Q: The target is the transcription elongation factor GreAB from Roseibacillus, possibly just one domain of it: MANLKEQLLGAVQAKLGEELSALERALADSSAAATDPDSKAESKYDTRSLEMSYLASGQARQAESLREALRELENFALRDFAVTERVEVGALVELEQEGEWRSYLLLPVGGGLEVTCGEQQVTTLSPESPLFALLEGRRMGEPLPNGASVSELG

The starting design is a 70-residue minibinder: SREEFEKAIFSSLRRQKIAAVKRVVELQEELEAQGGTNAELIRQIAEYEEEVRTITRLEEIFAAIVRALQ

The predicted pose of the binder on its target:
């Protein structure tokens, strides 16, 4: 069985892949509607084909963004962190605050997702997240400005 | 309650682990400042590293027990 971090990354990839598949189906529908002979060129003022073309263009940009994210995650070298290291992208971090624990997986892209492996629920973070910035460079036991502290690193 | 007891145990183990990790980091920095050859610092680092491994094993065992009781 793949280790925890590999399973968590796989769950992230699966979520993004599902989003991409849904978007690709929507793009196919929008593109077909935009180029349907029955819907275009009957009048140069008919805006339905133009609206579907605009939608398809937006969907294509979104799909390309998801493909790039998935490619970046496929190429990302996942590794285990020693408990003495500083937090950086790729780390699985546990934060403790007031007797509650939350786990975060730092990734180059794909932040803001909730993923589960067994009983463990993990939130992904990417560099645009303020929490990612607070965590970067910290060691186990170091307090954060928000009142949490790093309780585990791996 | 059982939940409160379990949280207290994990919190205690986690605090001990963090303390040991901090000692390893402190001693590693001191060893490096002295040129990397102080035998007493090397022994102390190894002792705390073993403590970290022991606590980690205890955390795994306790987590497995908690799961089995659910």
């Amino acid at each position: 069985m793949a280790n925890l971090k590999e399973q968590l990354l796989g769950a992230v990839q699966a979520k993004l892949g599902e989003e991409l598949s849904a978007l690709e189906r929507a793009l196919a529908d929008s593109s077909a509607a935009a180029t349907d002979p029955d819907s275009k060129a009957e009048s140069k003022y008919d805006t339905r084909s133009l609206e579907m073309s605009y939608l398809a263009s937006g969907q294509a940009r979104q799909a390309e963004s998801l493909r790039e994210a998935l490619r970046e995650l496929e190429n990302f070298a996942l590794r285990d962190f020693a408990v003495t290291e500083r937090v950086e992208v790729g780390a699985l971090v546990e934060l403790e605050q007031e007797g509650e624990w939350r786990s975060y997986l730092l990734l180059p892209v794909g932040g803001g997702l909730e993923v589960t492996c067994g009983e463990q629920q993990v939130t992904t973070l990417s560099p645009e997240s303020p929490l990612f910035a607070l965590l970067e460079g910290r060691r186990m036991g170091e307090p954060l400005p928000n009142g949490a502290s790093v309780s585990e690193l791996g | 309650s059982r939940e409160e007891f379990e949280k207290a145990i994990f919190s205690s183990l986690r605090r001990q682990k963090i303390a040991a990790v901090k000692r390893v980091v402190e001693l590693q920095e001191e060893l490096e400042a002295q040129g990397g050859t102080n035998a007493e610092l090397i022994r102390q680092i190894a002792e705390y590293e073993e403590e970290v491994r022991t606590i980690t094993r205890l955390e795994e065992i306790f987590a497995a027990i908690v799961r089995a009781l659910q």

How does it sit?

A: It has two helices and meets the target mainly through the first. Binder Lys7, Arg14 and Lys17 form salt bridges with a strand surface bearing the target's Glu94, Glu100 and Glu152. Farther along, binder Val21, Val24 and Val25 cover target loops around Thr84 and Met140, and Glu29 pairs with target Arg139. Throughout, residues numbered above 70 belong to the target. All structures and effects on binding are computational predictions, not measurements.

Q: Binder Val24 rests against target Thr84. What does V24I do?

A: It is predicted to be helpful. Ile24 keeps that contact, and its extra carbon probably covers the threonine better. This design becomes the parent sequence.

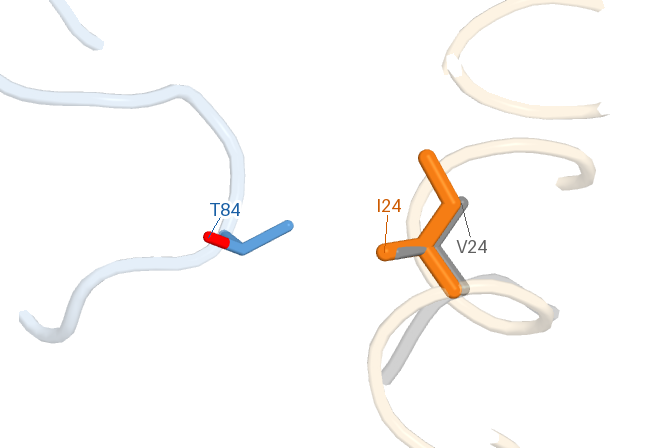
V24I beside Thr84, with the old side chain gray, the new one orange and target residues blue. Throughout, dashed lines are the polar contacts of just the one model drawn; some don't hold up in repeat predictions, and the text doesn't count them.

Q: What about K17H, at the lysine that forms a salt bridge with target Glu152?

A: Predicted affinity decreases sharply, so it is dropped. His17 hydrogen-bonds to Glu152 and touches Met140, while binder Arg14 leaves Ser151. A mostly neutral histidine seems a poor replacement for a full positive charge.

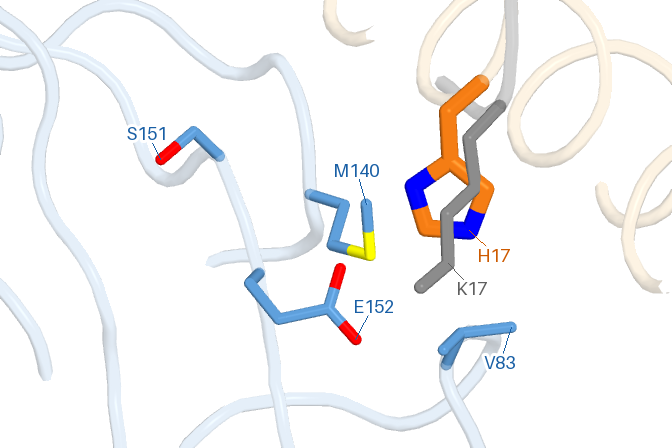
K17H with target Val83, Met140, Ser151 and Glu152.

Q: Lys7 pairs with target Glu100 and touches Trp101; Arg14 pairs with Glu94 and lies against Ser151 and Glu152. How does K7H+R14Q fare?

A: It comes out behind in the prediction. His7 hydrogen-bonds to the Gly99 backbone and Gln14 to Glu94 and Trp101, and binder Phe10 displaces Ser11 as a Trp101 contact. Losing the salt bridges probably outweighs these gains, though the blame can't be divided.

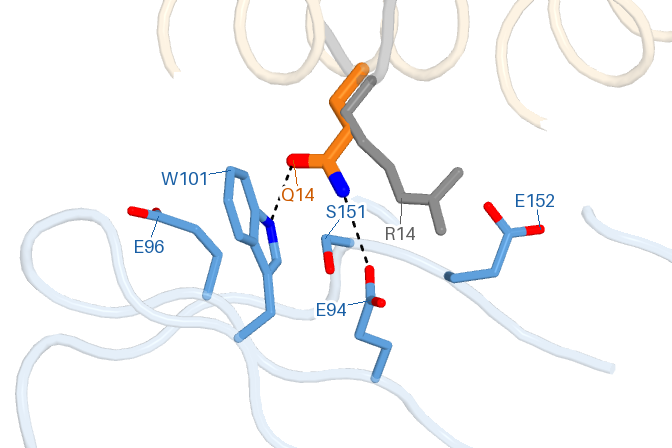
R14Q with target Glu94, Trp101, Ser151 and Glu152.

Q: Lys22 lies against target Gly141, and Val25 against Thr84 and Arg139. What happens with K22I+V25R?

A: The modelled interaction gets weaker. Ile22 only grazes Met140, and binder Ile18 loses Gly141. Arg25 keeps the valine's contacts and hydrogen-bonds to the Met140 backbone, but its charge sits near Arg139, which may repel it.

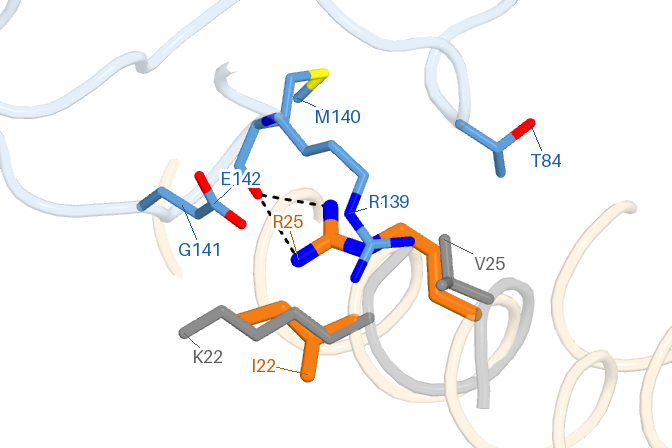
K22I+V25R with target Thr84, Arg139, Met140 and Gly141.

Q: V25M+V52K changes that same valine and, on the second helix, one that brushes target Val83. What is the result?

A: It is far inferior by the score. The binder can't be placed reliably, so no contacts explain why. Either longer side chain might crowd the target's loops.

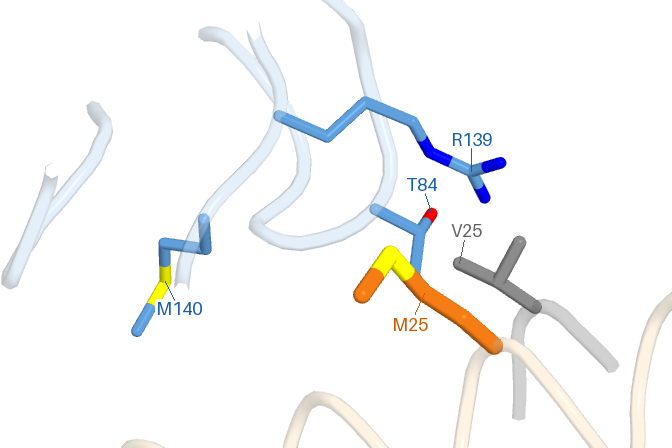
V25M with target Thr84, Arg139 and Met140.

Q: And R14Y alone, replacing the arginine paired with target Glu94?

A: It is predicted to be very harmful, leaving the binding arrangement uncertain. Like glutamine, tyrosine lacks the positive charge this acidic patch appears to favor.

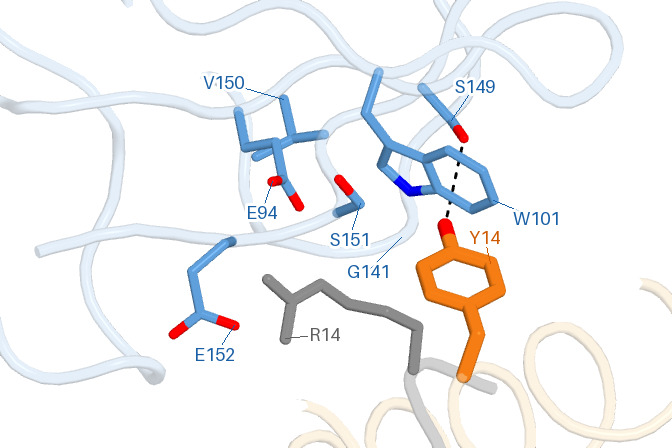
R14Y with target Glu94, Trp101, Ser151 and Glu152.

Q: In the parent sequence, Ile24 covers target Thr84 and Glu29 only just reaches Arg139. What does I24T+E29D do?

A: Predicted affinity decreases. Thr24 still meets Thr84, but with less nonpolar surface, and the shorter Asp29 has no lasting hold on the target. Either could be responsible.

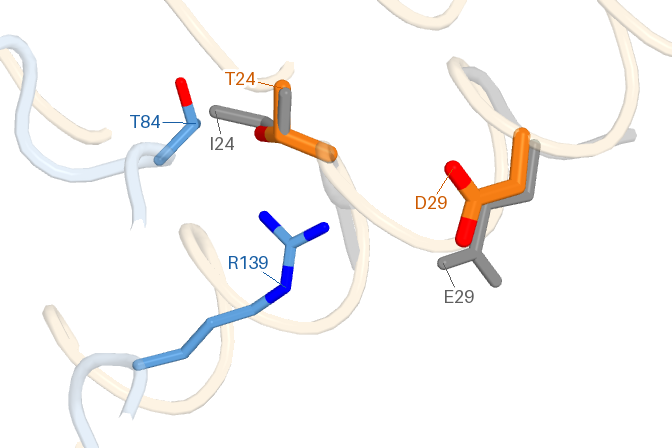
I24T+E29D with target Thr84 and Arg139.

Q: What about V25R by itself, at the valine against target Thr84 and Arg139?

A: It comes out behind in the prediction. Arg25 again bonds to the Met140 backbone while sitting close to Arg139. This substitution is a liability on its own, plausibly through charge repulsion.

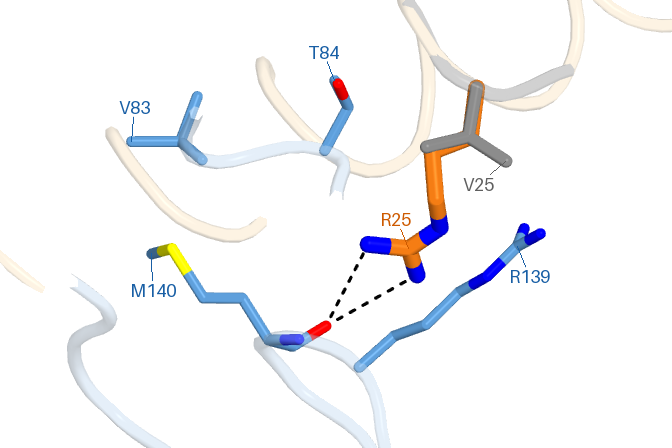
V25R with target Val83, Thr84, Arg139 and Met140.

Q: Ile18 and Lys22 both touch target Gly141. How does I18L+K22Y do?

A: The modelled interaction gets much weaker, with no dependable placement. Glycine lets a partner approach the backbone closely, so a different branch point or a large ring may fit badly, but that is conjecture.

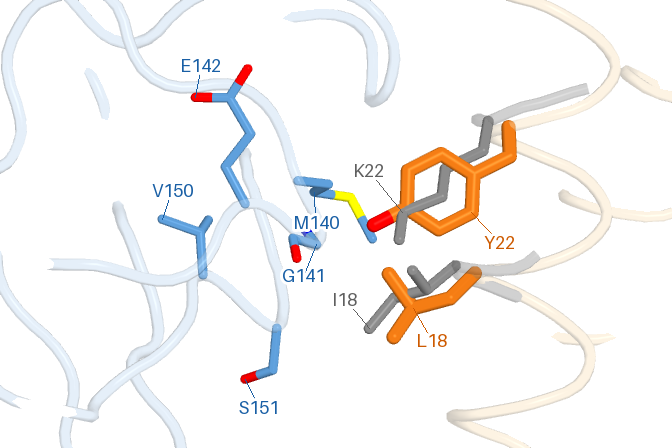
I18L+K22Y with target Met140, Gly141 and Ser151.

Q: F10Y+K22Q changes a phenylalanine with no consistent target contact and the lysine against Gly141. What follows?

A: Predicted affinity increases greatly, making this the parent sequence. Tyr10 hydrogen-bonds to Glu94 and nestles against it and Trp101. Gln22 skims Met140, Gly141 and Glu142, while binder Ile18 leaves Gly141. The added hydroxyl is an appealing explanation, though neither substitution is tested alone.

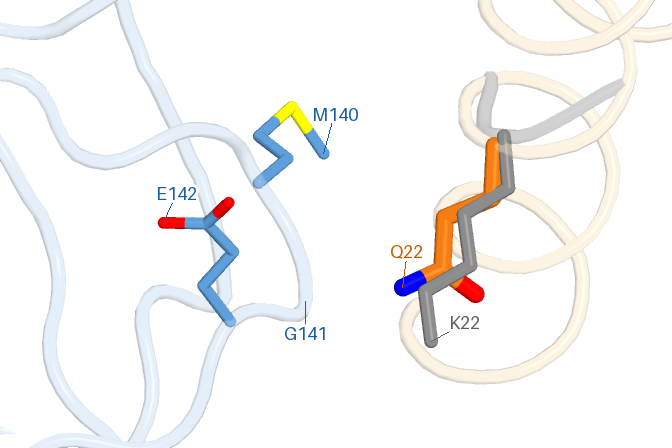
K22Q with target Met140, Gly141 and Glu142.

Q: Lys17 pairs with target Glu152, and Arg67 brushes Glu119. What does K17I+R67Q do?

A: It is far inferior by the score. Ile17 merely grazes Met140, and Gln67 loses touch with the target. Binder Arg14 gains a bond to the Ser151 backbone but loses its Glu94 salt bridge, and Tyr10 no longer lies against Glu94. As with histidine, removing the charge at 17 is the likely problem, although Gln67 may contribute.

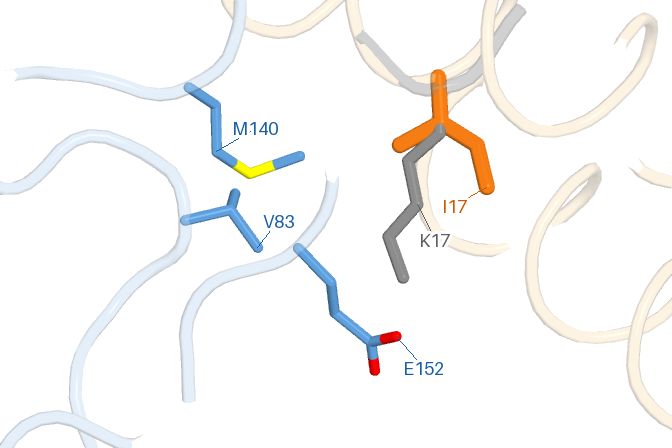
K17I with target Val83, Met140 and Glu152.

Q: Val25 still lies against target Thr84 and Arg139. How does V25R fare in this parent sequence?

A: It is predicted to be strongly harmful. Arg25 makes the same contacts as before, and binder Ile18 regains Gly141. Proximity to Arg139 remains the probable cause, but the contacts don't explain the larger penalty.

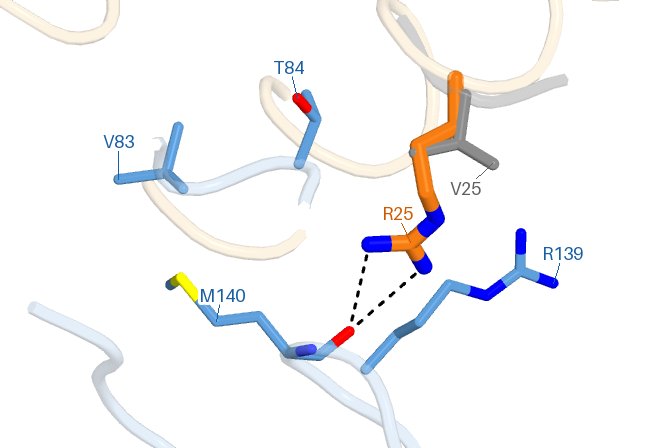
V25R with target Val83, Thr84, Arg139 and Met140.

Q: Val52 lightly touches target Val83, as Gln70 does Glu119. What about V52T+Q70E?

A: The modelled interaction gets weaker. Thr52 keeps its faint contact, while Glu70 puts a negative charge near Glu119. That repulsion, or the added polarity beside Val83, could account for it.

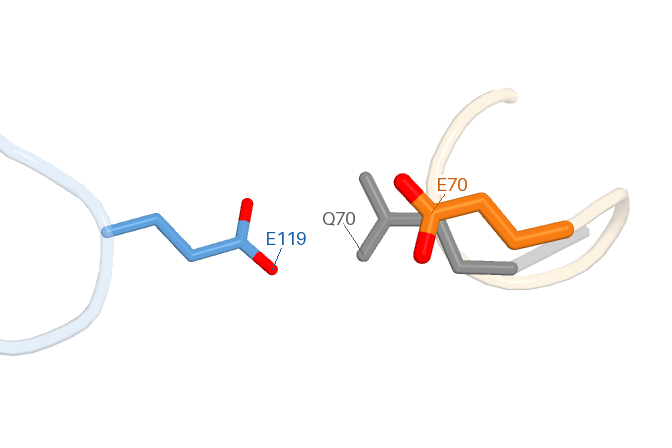
Q70E with target Glu119.

Q: Ser11 sits against target Trp101, and Arg67 just reaches Glu119. What happens with S11W+R67H?

A: It comes out far behind in the prediction. Yet Trp11 contacts Glu96 and Trp101, His67 hydrogen-bonds to Glu119, and binder Arg14 bonds to the Ser151 backbone. These gains don't explain the loss; bulk at 11 or the missing charge at 67 might.

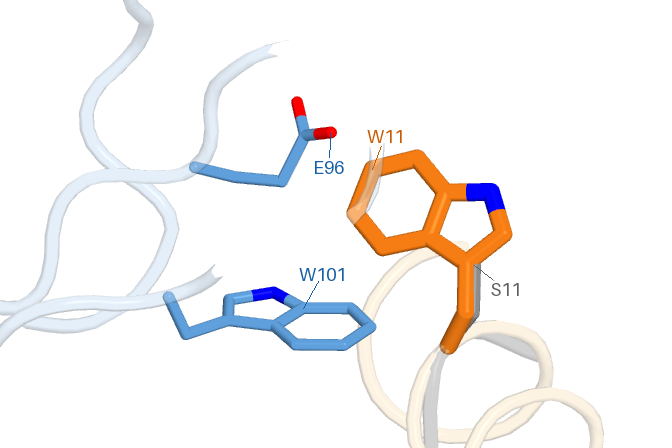
S11W with target Glu96 and Trp101.

Q: Ile55, on the second helix, has no persistent target contact. What does I55V do?

A: It is predicted to be harmless but brings no gain, so it isn't kept. Val55 also stays clear of the target, which presumably explains the indifference.

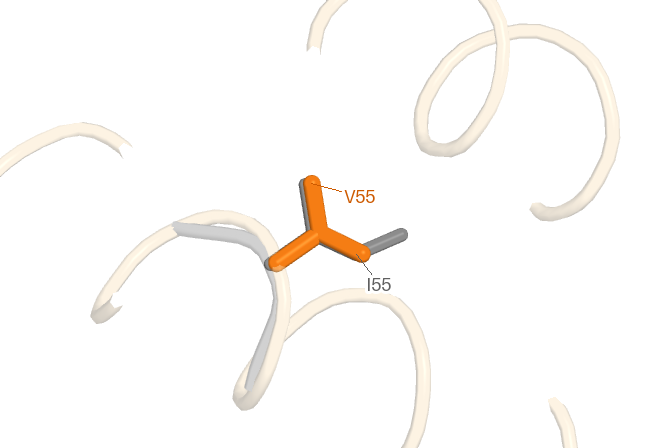
I55V, with no target residue near enough to draw.

Q: And V21A, at a valine touching target Val83, Thr84 and Met140?

A: Predicted affinity is about unchanged, and the parent sequence stays. Ala21 retains only Val83, but binder Gln22 now hydrogen-bonds to the Met140 backbone and Val52 settles against Val83, perhaps compensating.

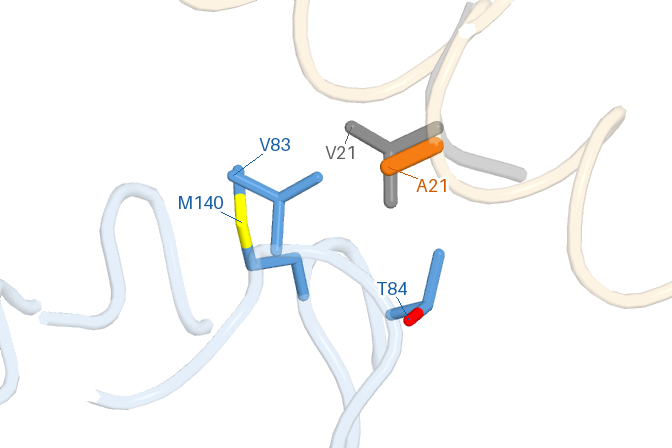
V21A with target Val83, Thr84 and Met140.

Q: Y10K+V21Y changes that valine and the tyrosine engaging target Glu94 and Trp101. How does it fare?

A: Predicted affinity falls steeply, and no credible arrangement emerges. Losing the ring at 10 or forcing one into the space at 21 could each be the cause.

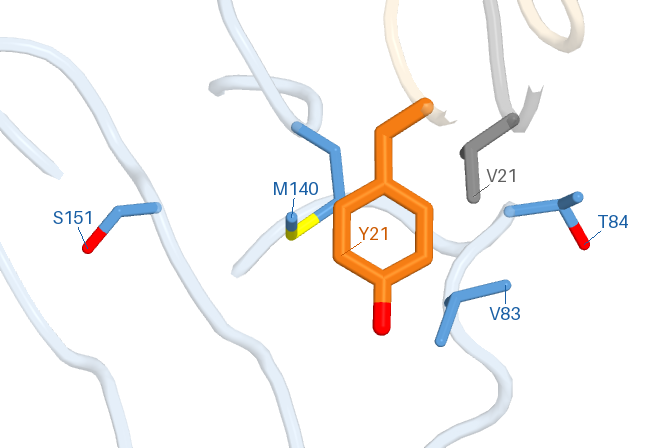
V21Y with target Val83, Thr84, Met140 and Ser151.

Q: Ser11 touches target Trp101, while Tyr48 makes no regular target contact. What does S11G+Y48N do?

A: It is superior by the score and becomes the parent sequence. Gly11 hardly meets Trp101, and Asn48 remains off the interface. The contacts give no clear reason. Extra room beside Trp101 would fit the tryptophan result, but neither substitution is isolated.

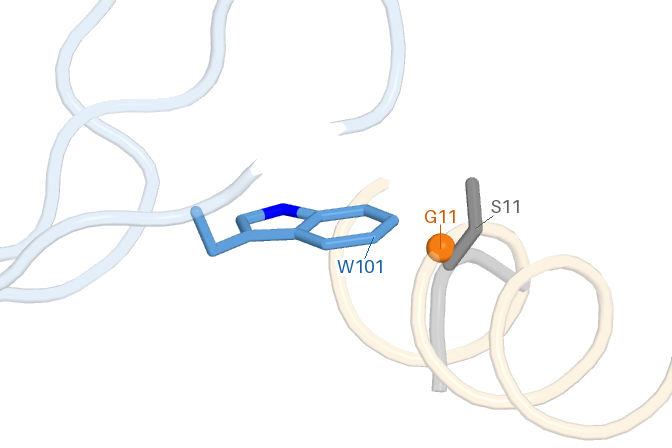
S11G with target Trp101.

Q: Gln22 now hydrogen-bonds to the target's Met140 backbone, and Glu59 sits near the like-charged Glu152. What about Q22N+E59I?

A: The modelled interaction gets much weaker, so it is discarded. Asn22 only brushes Met140, and Ile59 makes no stable target contact. Binder Val25 loses Arg139, while Ile18 regains Gly141. Asparagine may be too short for the backbone bond, and any relief of repulsion at 59 fails to rescue the pair.

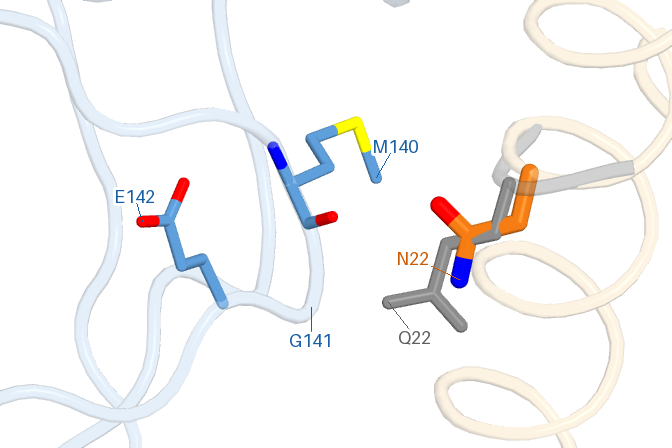
Q22N with target Met140, Gly141 and Glu142.

Q: Which design is best overall?

A: The one carrying F10Y+S11G+K22Q+V24I+Y48N, which comes out far ahead of the start in the prediction, with a confidently modelled interface: SREEFEKAIYGSLRRQKIAAVQRIVELQEELEAQGGTNAELIRQIAENEEEVRTITRLEEIFAAIVRALQ

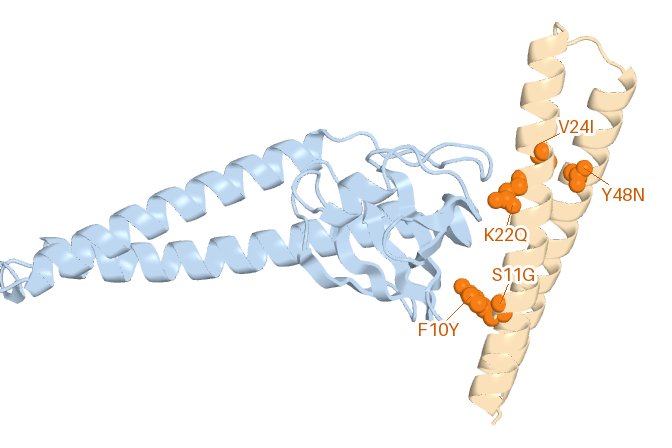
The final complex, with the target pale blue, the binder pale orange and side chains that differ from the start as orange spheres.

Q: What does this target want from a binder?

A: The predictions favor a helix that presents positive charges to the acidic strands and compact nonpolar side chains to the loops. The clearest preferences are Arg14, pairing with target Glu94 and Glu152, and Lys17, pairing with Glu152. Lys7 against Glu100 and Glu29 against Arg139 complete the charge pattern.

At the loops, they favor Ile24 on Thr84, Val25 by Thr84 and Arg139, and valine or alanine at 21, with Ile18 against Met140 and Ser151 in the best design. Evidence from paired substitutions also supports Tyr10 against Glu94 and Trp101, a tiny residue at 11, and Gln22 reaching the Met140 backbone.

They argue against neutral replacements at 14 or 17 and against arginine at 25, beside target Arg139. More tentatively, they disfavor large rings at 11, 21 or 22 and an acidic residue near target Glu119.